Side-chain chemistry of a minibinder against the sigma factor SigW

The binding site on SigW, an ECF RNA polymerase sigma factor from Pirellulaceae, poses a problem of mixed chemistry. Leucine, methionine and aromatic side chains lie close beside arginines and other polar groups. A binder has to cover the oily surface while leaving the polar groups either hydrated or paired with a suitable partner.

The target sequence is: MLPSKSERLVELLSQHHDSLYRYIFSLVGNAHDARDVLQETSFALYEKWDQFDSSRPFLPWAYKFAYIHVLKWRAARAKHCPTLDADVIELLAVERQQEESQLAARLDVLENCLSQLPDKDRELVQDRYFRGITPDELVDHRRTSRRTLFRELQRVRHLLMACIERKLQQDPEPA

The starting binder, of 70 residues, is: MSEIEQLREEYLSVVNRFENQPPSSDVFVKTFLELKSIVDKLDALGDDEGEKLAEAVFQFIMYVGITANR

The predicted pose of the binder on its target:
Amino acid sequence: MLPSKSERLVELLSQHHDSLYRYIFSLVGNAHDARDVLQETSFALYEKWDQFDSSRPFLPWAYKFAYIHVLKWRAARAKHCPTLDADVIELLAVERQQEESQLAARLDVLENCLSQLPDKDRELVQDRYFRGITPDELVDHRRTSRRTLFRELQRVRHLLMACIERKLQQDPEPA
Amino acid sequence: MSEIEQLREEYLSVVNRFENQPPSSDVFVKTFLELKSIVDKLDALGDDEGEKLAEAVFQFIMYVGITANR
């Protein structure tokens, strides 16, 4: 555990706070619970920081922790604030208040595309890819076959990829 | 080498190039199109191993979509 590594995590959390928050919010459905899960996620990221491979993107790694903590939150229903790290989480929140150049929400291509999906398709993507519900669990819960499930997953992935492709082409970065 | 192994190597190569380039709209669009092609080929295989890799590639596509606003 190194001070310079703690400063790097704070920078990454500050840079990606909105993305992590929106991901968590889409799974828990309200701001209070989303803030709680984000705090737990931030602690877990700090605890496992030495395992982060800096040659890989931060958000996919961080999303795995966020997803796990959404599952723990739903299963436990207990609102445990880990006593050992409340101060660390609070320090990370203070650091974010210093972001002044980009206070307005940025356009999030993924969030925009998710919001355009029919509710049923959005829920499938959220179950499989954000909540990490396994194919076997989805087959059981939806009382379907693996073949049918994979066809639906493929269809929804195609819809999202088409939306993302369109947004990337419609919103070019001008010089 | 199997088709899945070839697609996995292609995916890892795309990820390495993306992470080692300065962000730009051209990099984001190129990366997305390459990954989309990989997902489409994996979906066409229709087996469990292909689906697992398609999930990983699609999660990275979602990351590219999130960072496209940078």

All structures and binding outcomes here are predictions from modeled complexes of the two proteins, not measurements.

At the start, binder helix 2 lays V29, F32, L33, K36 and V39 along the target helix bearing M161, I164, E165 and L168. Binder helix 3 adds the nonpolar F58, M62 and I66. The binder's D43 and E51 form salt bridges with target R157, and its E55 pairs with target R128. Each round makes a substitution in the reference, meaning the best binder so far, and is judged against it.

Round 1. N69F, in the binder's terminal loop, scores about level with the starting design, which remains the reference. The asparagine rests against target L107, whereas the phenylalanine finds no lasting partner, and the binder changes position. Extra hydrophobic surface presumably offers little unless the target has somewhere to bury it.

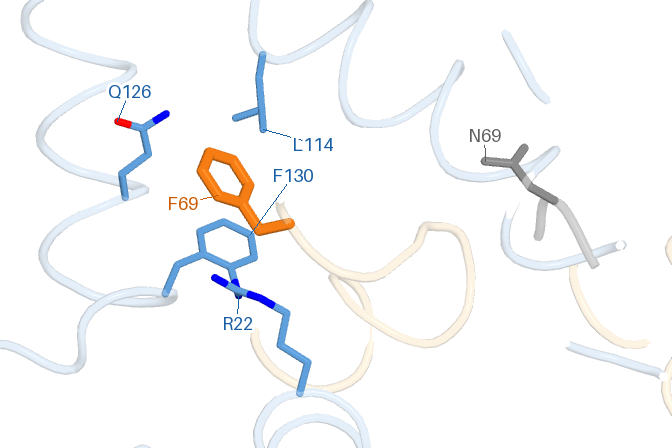
N69F near target R22, L114, Q126 and F130, with the old side chain in gray, the new one in orange and target residues in blue. Dashes in these pictures mark polar contacts in a single prediction; the discussion ignores those that don't recur across predictions.

Round 2. F58R, in helix 3, scores far below the reference. The phenylalanine sits among target Y129, R157, L160 and M161, but with arginine the binder cannot be placed reliably. A likely explanation is that the substitution removes a well-packed ring while bringing a positive charge into largely nonpolar surroundings, next to the target's own R157.

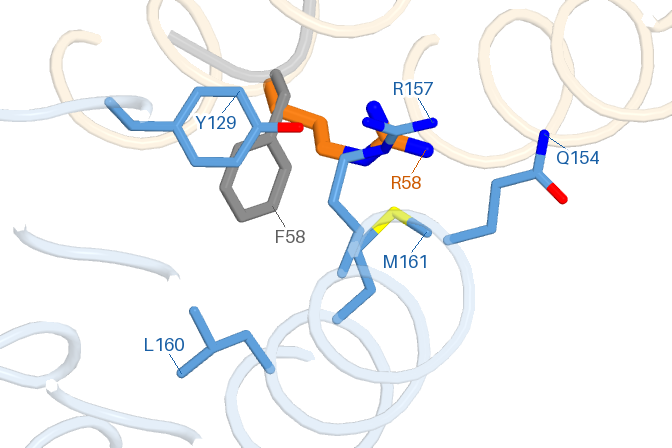
F58R overlaid on the earlier pose, with target Y129, R157, L160 and M161.

Round 3. With F32S in helix 2, the design is inferior by the score. The binder's ring covers target M161, I164, E165 and L168, spanning successive turns of a helix. The serine variant has no dependable docking arrangement, so its contacts are unknown, but a small polar side chain probably cannot replace that broad cover.

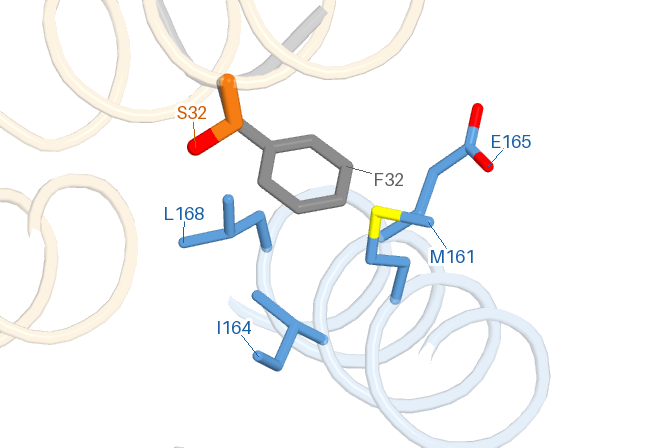
F32S overlaid on the earlier pose, beside target M161, I164, E165 and L168.

Round 4. D43E, in helix 2, scores above the reference and is carried forward. Like aspartate, glutamate lies against target Q154 and forms a salt bridge with R157, but it also hydrogen-bonds to target H158. An extra methylene plausibly gives the same charge a more useful reach. The binder also shifts, bringing its E19 against target I68 and letting its N20 and K52 hydrogen-bond to target K48 and the K79 backbone, respectively. The gain may therefore not be wholly local.

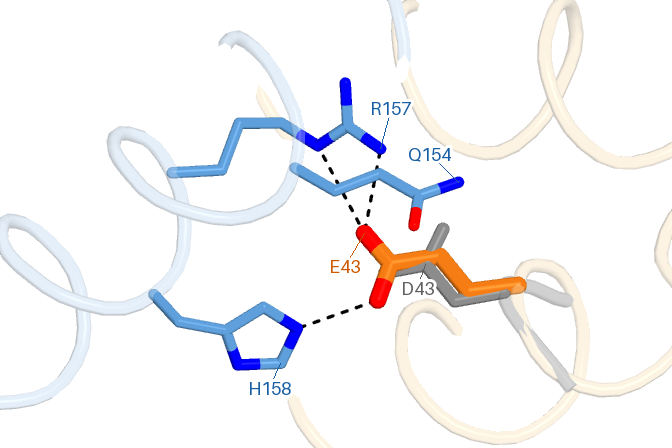
D43E with target Q154, R157 and H158, the old binder superimposed on the new pose.

Round 5. Shortening an acid in helix 3 through E51D leaves the design far inferior by the score. In the reference, the glutamate touches target F150, hydrogen-bonds to Q154 and pairs with R157. With aspartate, the placement of the binder becomes uncertain. Since the charge is unchanged, the loss suggests that the carboxylate needs the longer chain to meet its partners.

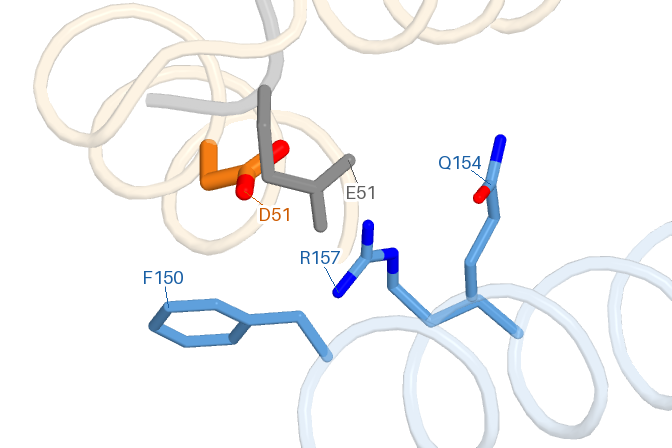
E51D beside target F150, Q154 and R157.

Round 6. E49W, also in helix 3, scores far below the reference. The glutamate only grazes target K79, and the tryptophan makes no consistent contact. The binder moves, and its E19, N20 and K52 lose the contacts gained in round 4. Trading a well-hydrated charge for a large, unpartnered ring may be unfavorable, though the local contacts do not explain so large a drop.

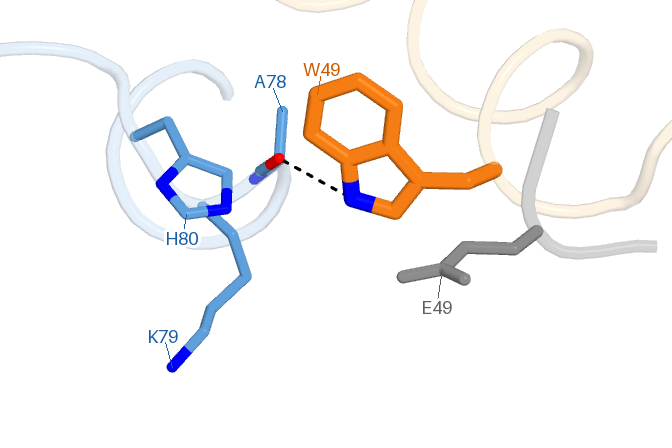
E49W near target A78, K79 and H80.

Round 7. The F58Y variant is far inferior by the score. Tyrosine adds only a hydroxyl to the ring that fits among target Y129, R157, L160 and M161, yet no trustworthy arrangement of the complex results. The pocket may lack either room for that group or a hydrogen-bond partner to repay the cost of taking it out of water.

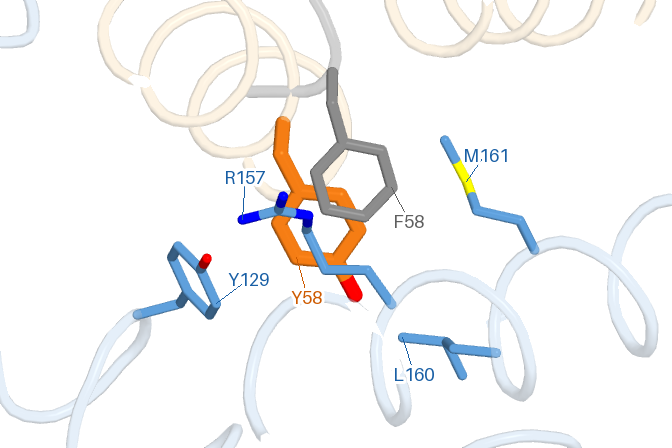
F58Y among target Y129, R157, L160 and M161.

Round 8. E43Y scores far below the reference. The glutamate engages target Q154, R157 and H158, while the tyrosine variant has no well-defined position on the target. Tyrosine can form hydrogen bonds, but it is neutral and bulky, so it cannot keep the salt bridge and may fit poorly in this polar cluster.

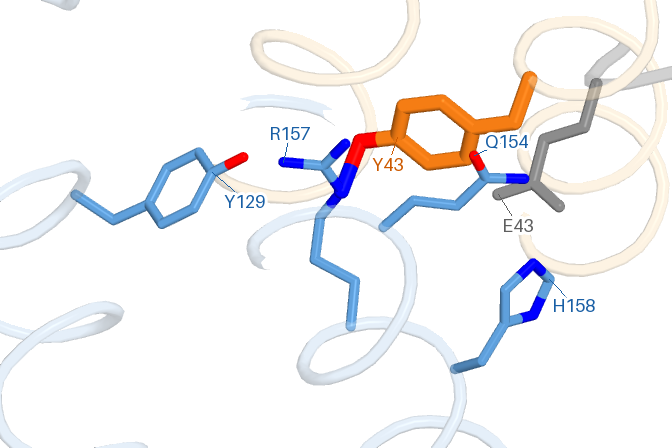
E43Y with target Y129, Q154, R157 and H158.

Round 9. In helix 1, R8M is inferior by the score. The arginine leans on target A75 and hydrogen-bonds to its backbone. Methionine has no side-chain donor and holds no regular contact. As the binder shifts, its I66 meets target R106, but its E19, N20 and K52 lose their partners. The arginine may help to steady this edge of the interface.

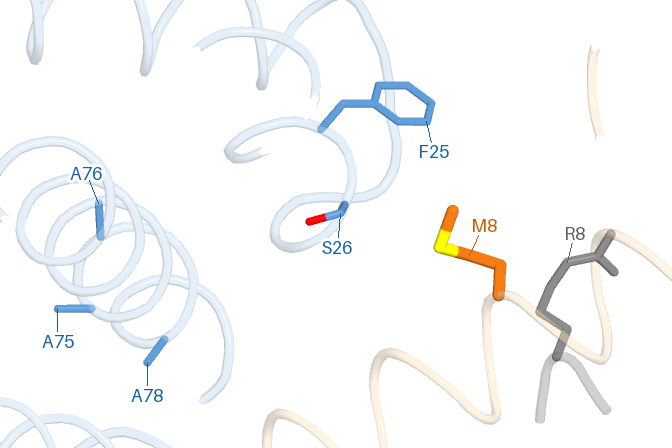
R8M near target F25, S26, A75, A76 and A78.

Round 10. A68L, late in helix 3, leaves the score essentially unchanged and is not kept. The alanine brushes target L168, and after a shift the leucine merely brushes target R106, so the added bulk finds little to pack against. The contacts of binder E19, N20 and K52 vanish here too, which suggests that their loss alone does not explain rounds 6 and 9.

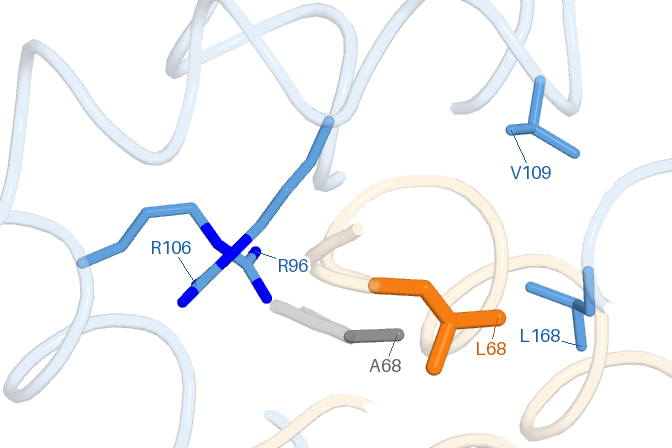
A68L with target R96, R106, V109 and L168.

Round 11. M62E, in helix 3, puts the score far below that of the reference. The methionine nestles against target L110 and Y129, where a flexible nonpolar chain can adapt to the surface. The glutamate variant cannot be docked with any certainty, probably because a carboxylate would have to shed water there without adequate compensation.

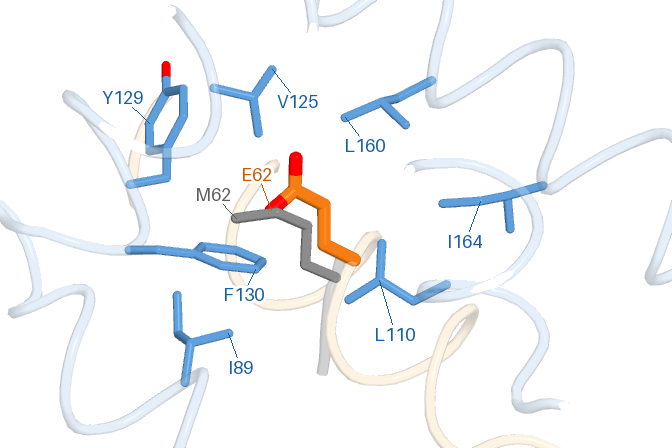
M62E overlaid on the earlier pose, with target residues including L110, Y129 and F130.

Round 12. G65A, in helix 3, is superior by the score and joins D43E in the reference. The glycine has only a glancing contact with target V109, whereas the alanine packs against target I164. Its methyl group plausibly fills a small gap, and alanine also favors a helix more than glycine does. The gain comes even though binder N20 and K52 lose their hydrogen bonds to the target.

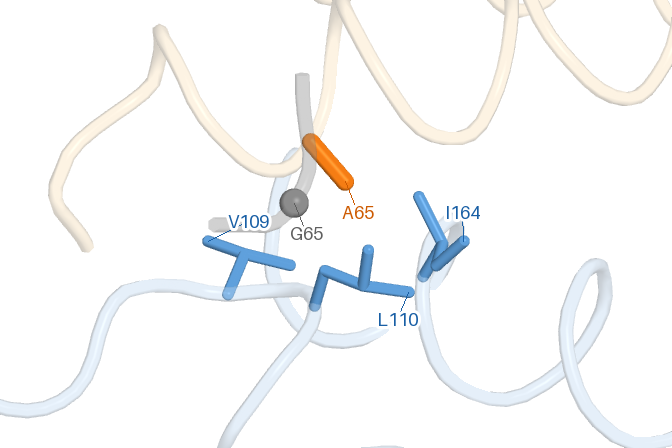
G65A beside target V109, L110 and I164.

Round 13. F58W scores far below the new reference. Tryptophan keeps the aromatic character of the ring held by target Y129, R157, L160 and M161, but the model no longer settles on a placement. Its larger indole may not fit. Together with arginine and tyrosine, it points to a pocket that prefers both the size of phenylalanine and its lack of polar groups.

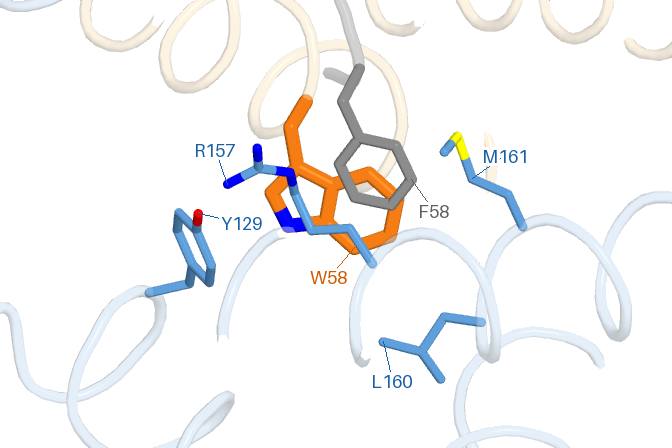
F58W among target Y129, R157, L160 and M161.

Round 14. Reversing the charge of the last side chain with R70E gives a score on a par with the reference, which stays as it is. The arginine skims target R106, V109, K167, P172 and E173. The glutamate, in a shifted complex, has no persistent contact. A loosely held terminus can apparently lie near many residues while contributing little.

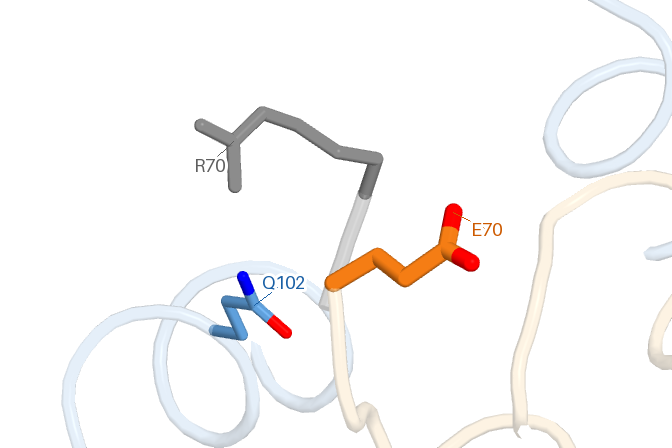
R70E with target Q102, the old binder superimposed on the new pose.

Round 15. I66A, in helix 3, scores far above the reference and is carried forward. Both side chains contact target L110, but with alanine the binder settles differently. The backbone of its A65 now hydrogen-bonds to the backbone of target L110, and its A68 packs against target V109. The branched isoleucine may have held the helix away from this surface, so that trimming it lets neighboring residues approach.

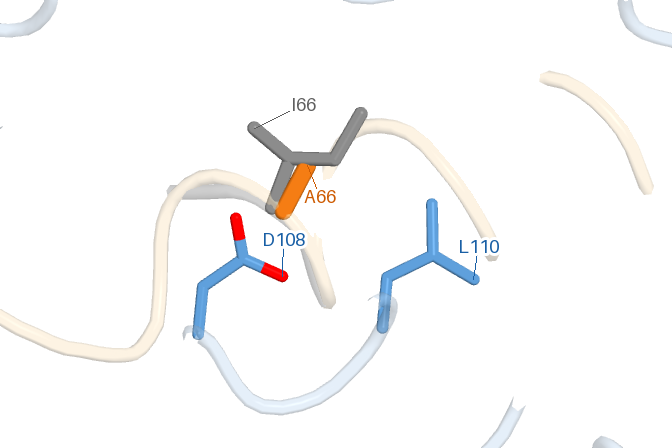
I66A with target D108 and L110, the old binder superimposed on the new pose.

Round 16. V29L, in helix 2, is about even with the reference by the score and is not retained. Although the binder shifts, leucine lies against the same target residues as valine, L168 and Q169. Either aliphatic side chain seems sufficient, and the extra carbon reaches no new partner.

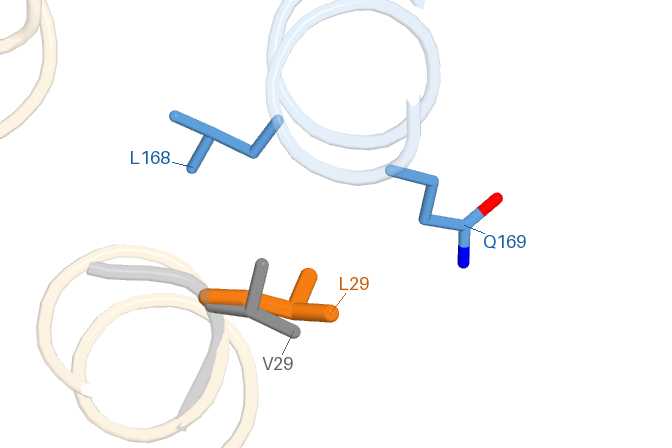
V29L with target L168 and Q169, the old binder superimposed on the new pose.

Round 17. E43K is far inferior by the score. The glutamate pairs with target R157, hydrogen-bonds to H158 and rests against Q154, whereas the lysine variant yields no credible docking. Reversing the charge removes the salt bridge and probably replaces it with repulsion from the arginine.

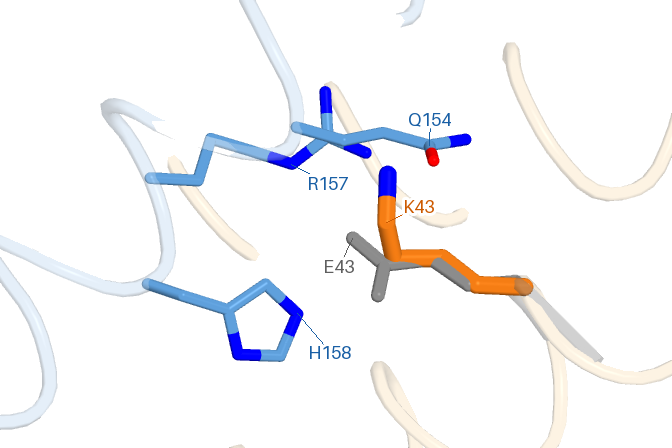
E43K overlaid on the earlier pose, beside target Q154, R157 and H158.

Round 18. E43H scores below the reference. Histidine still touches target Q154 and R157, but it offers R157 a hydrogen bond in place of the salt bridge and no longer engages target H158. In the shifted complex, binder L33 meets target E165 and binder D40 hydrogen-bonds to target H158, while binder E55 loses its hydrogen bond to target Y129. A mostly neutral imidazole appears to be only a partial replacement for the carboxylate.

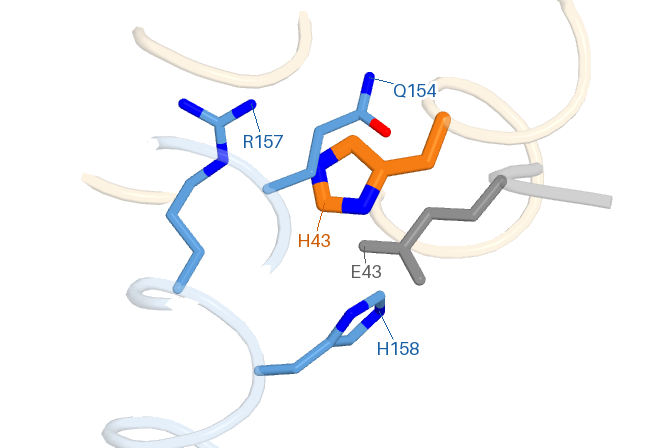
E43H beside target Q154, R157 and H158.

The best design overall is the reference set in round 15, D43E+G65A+I66A. It scores far above the start, and its interface is predicted with confidence.

Its sequence is: MSEIEQLREEYLSVVNRFENQPPSSDVFVKTFLELKSIVDKLEALGDDEGEKLAEAVFQFIMYVAATANR

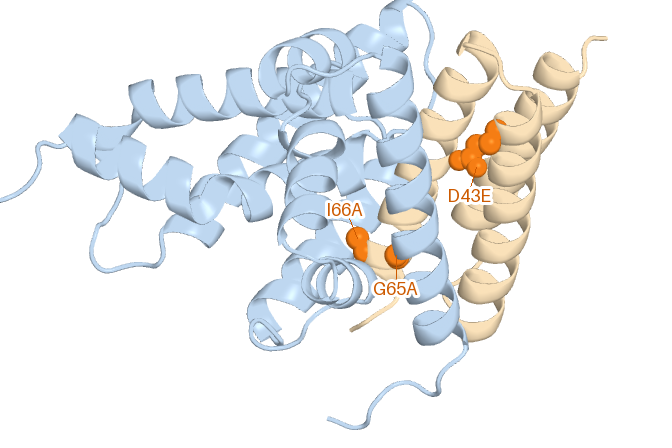
The whole final complex, with the target in pale blue, the binder in pale orange and side chains that differ from the start as orange spheres.

The predictions favor a binder with a nonpolar center: F32 over the target helix from M161 to L168, F58 among target Y129, R157, L160 and M161, and M62 against target F25, L110, Y129 and F130. They disfavor serine at binder position 32, an acid at 62, and even close aromatic relatives of phenylalanine at 58.

Beside that center, they favor glutamates at binder positions 43 and 51, both reaching target R157. Length appears to matter as well as charge, since aspartate is inferior at each, and tyrosine, histidine and lysine all fall short at 43. Binder E55 pairs with target R128, and binder Q59 and Y63 meet target F25 and S26, respectively, although no round tests their contributions.

At binder positions 65 and 66, alanines are favored where helix 3 meets target V109, L110 and I164, in preference to glycine at the first and isoleucine at the second. The substitutions tried at 29, 68, 69 and 70 bring no clear gain, while binder R8 and E49 are better kept than exchanged for the hydrophobic residues tried. For predicted affinity, the favored combination is a closely fitted nonpolar core, long acidic side chains around target R157, and small side chains where the two backbones approach.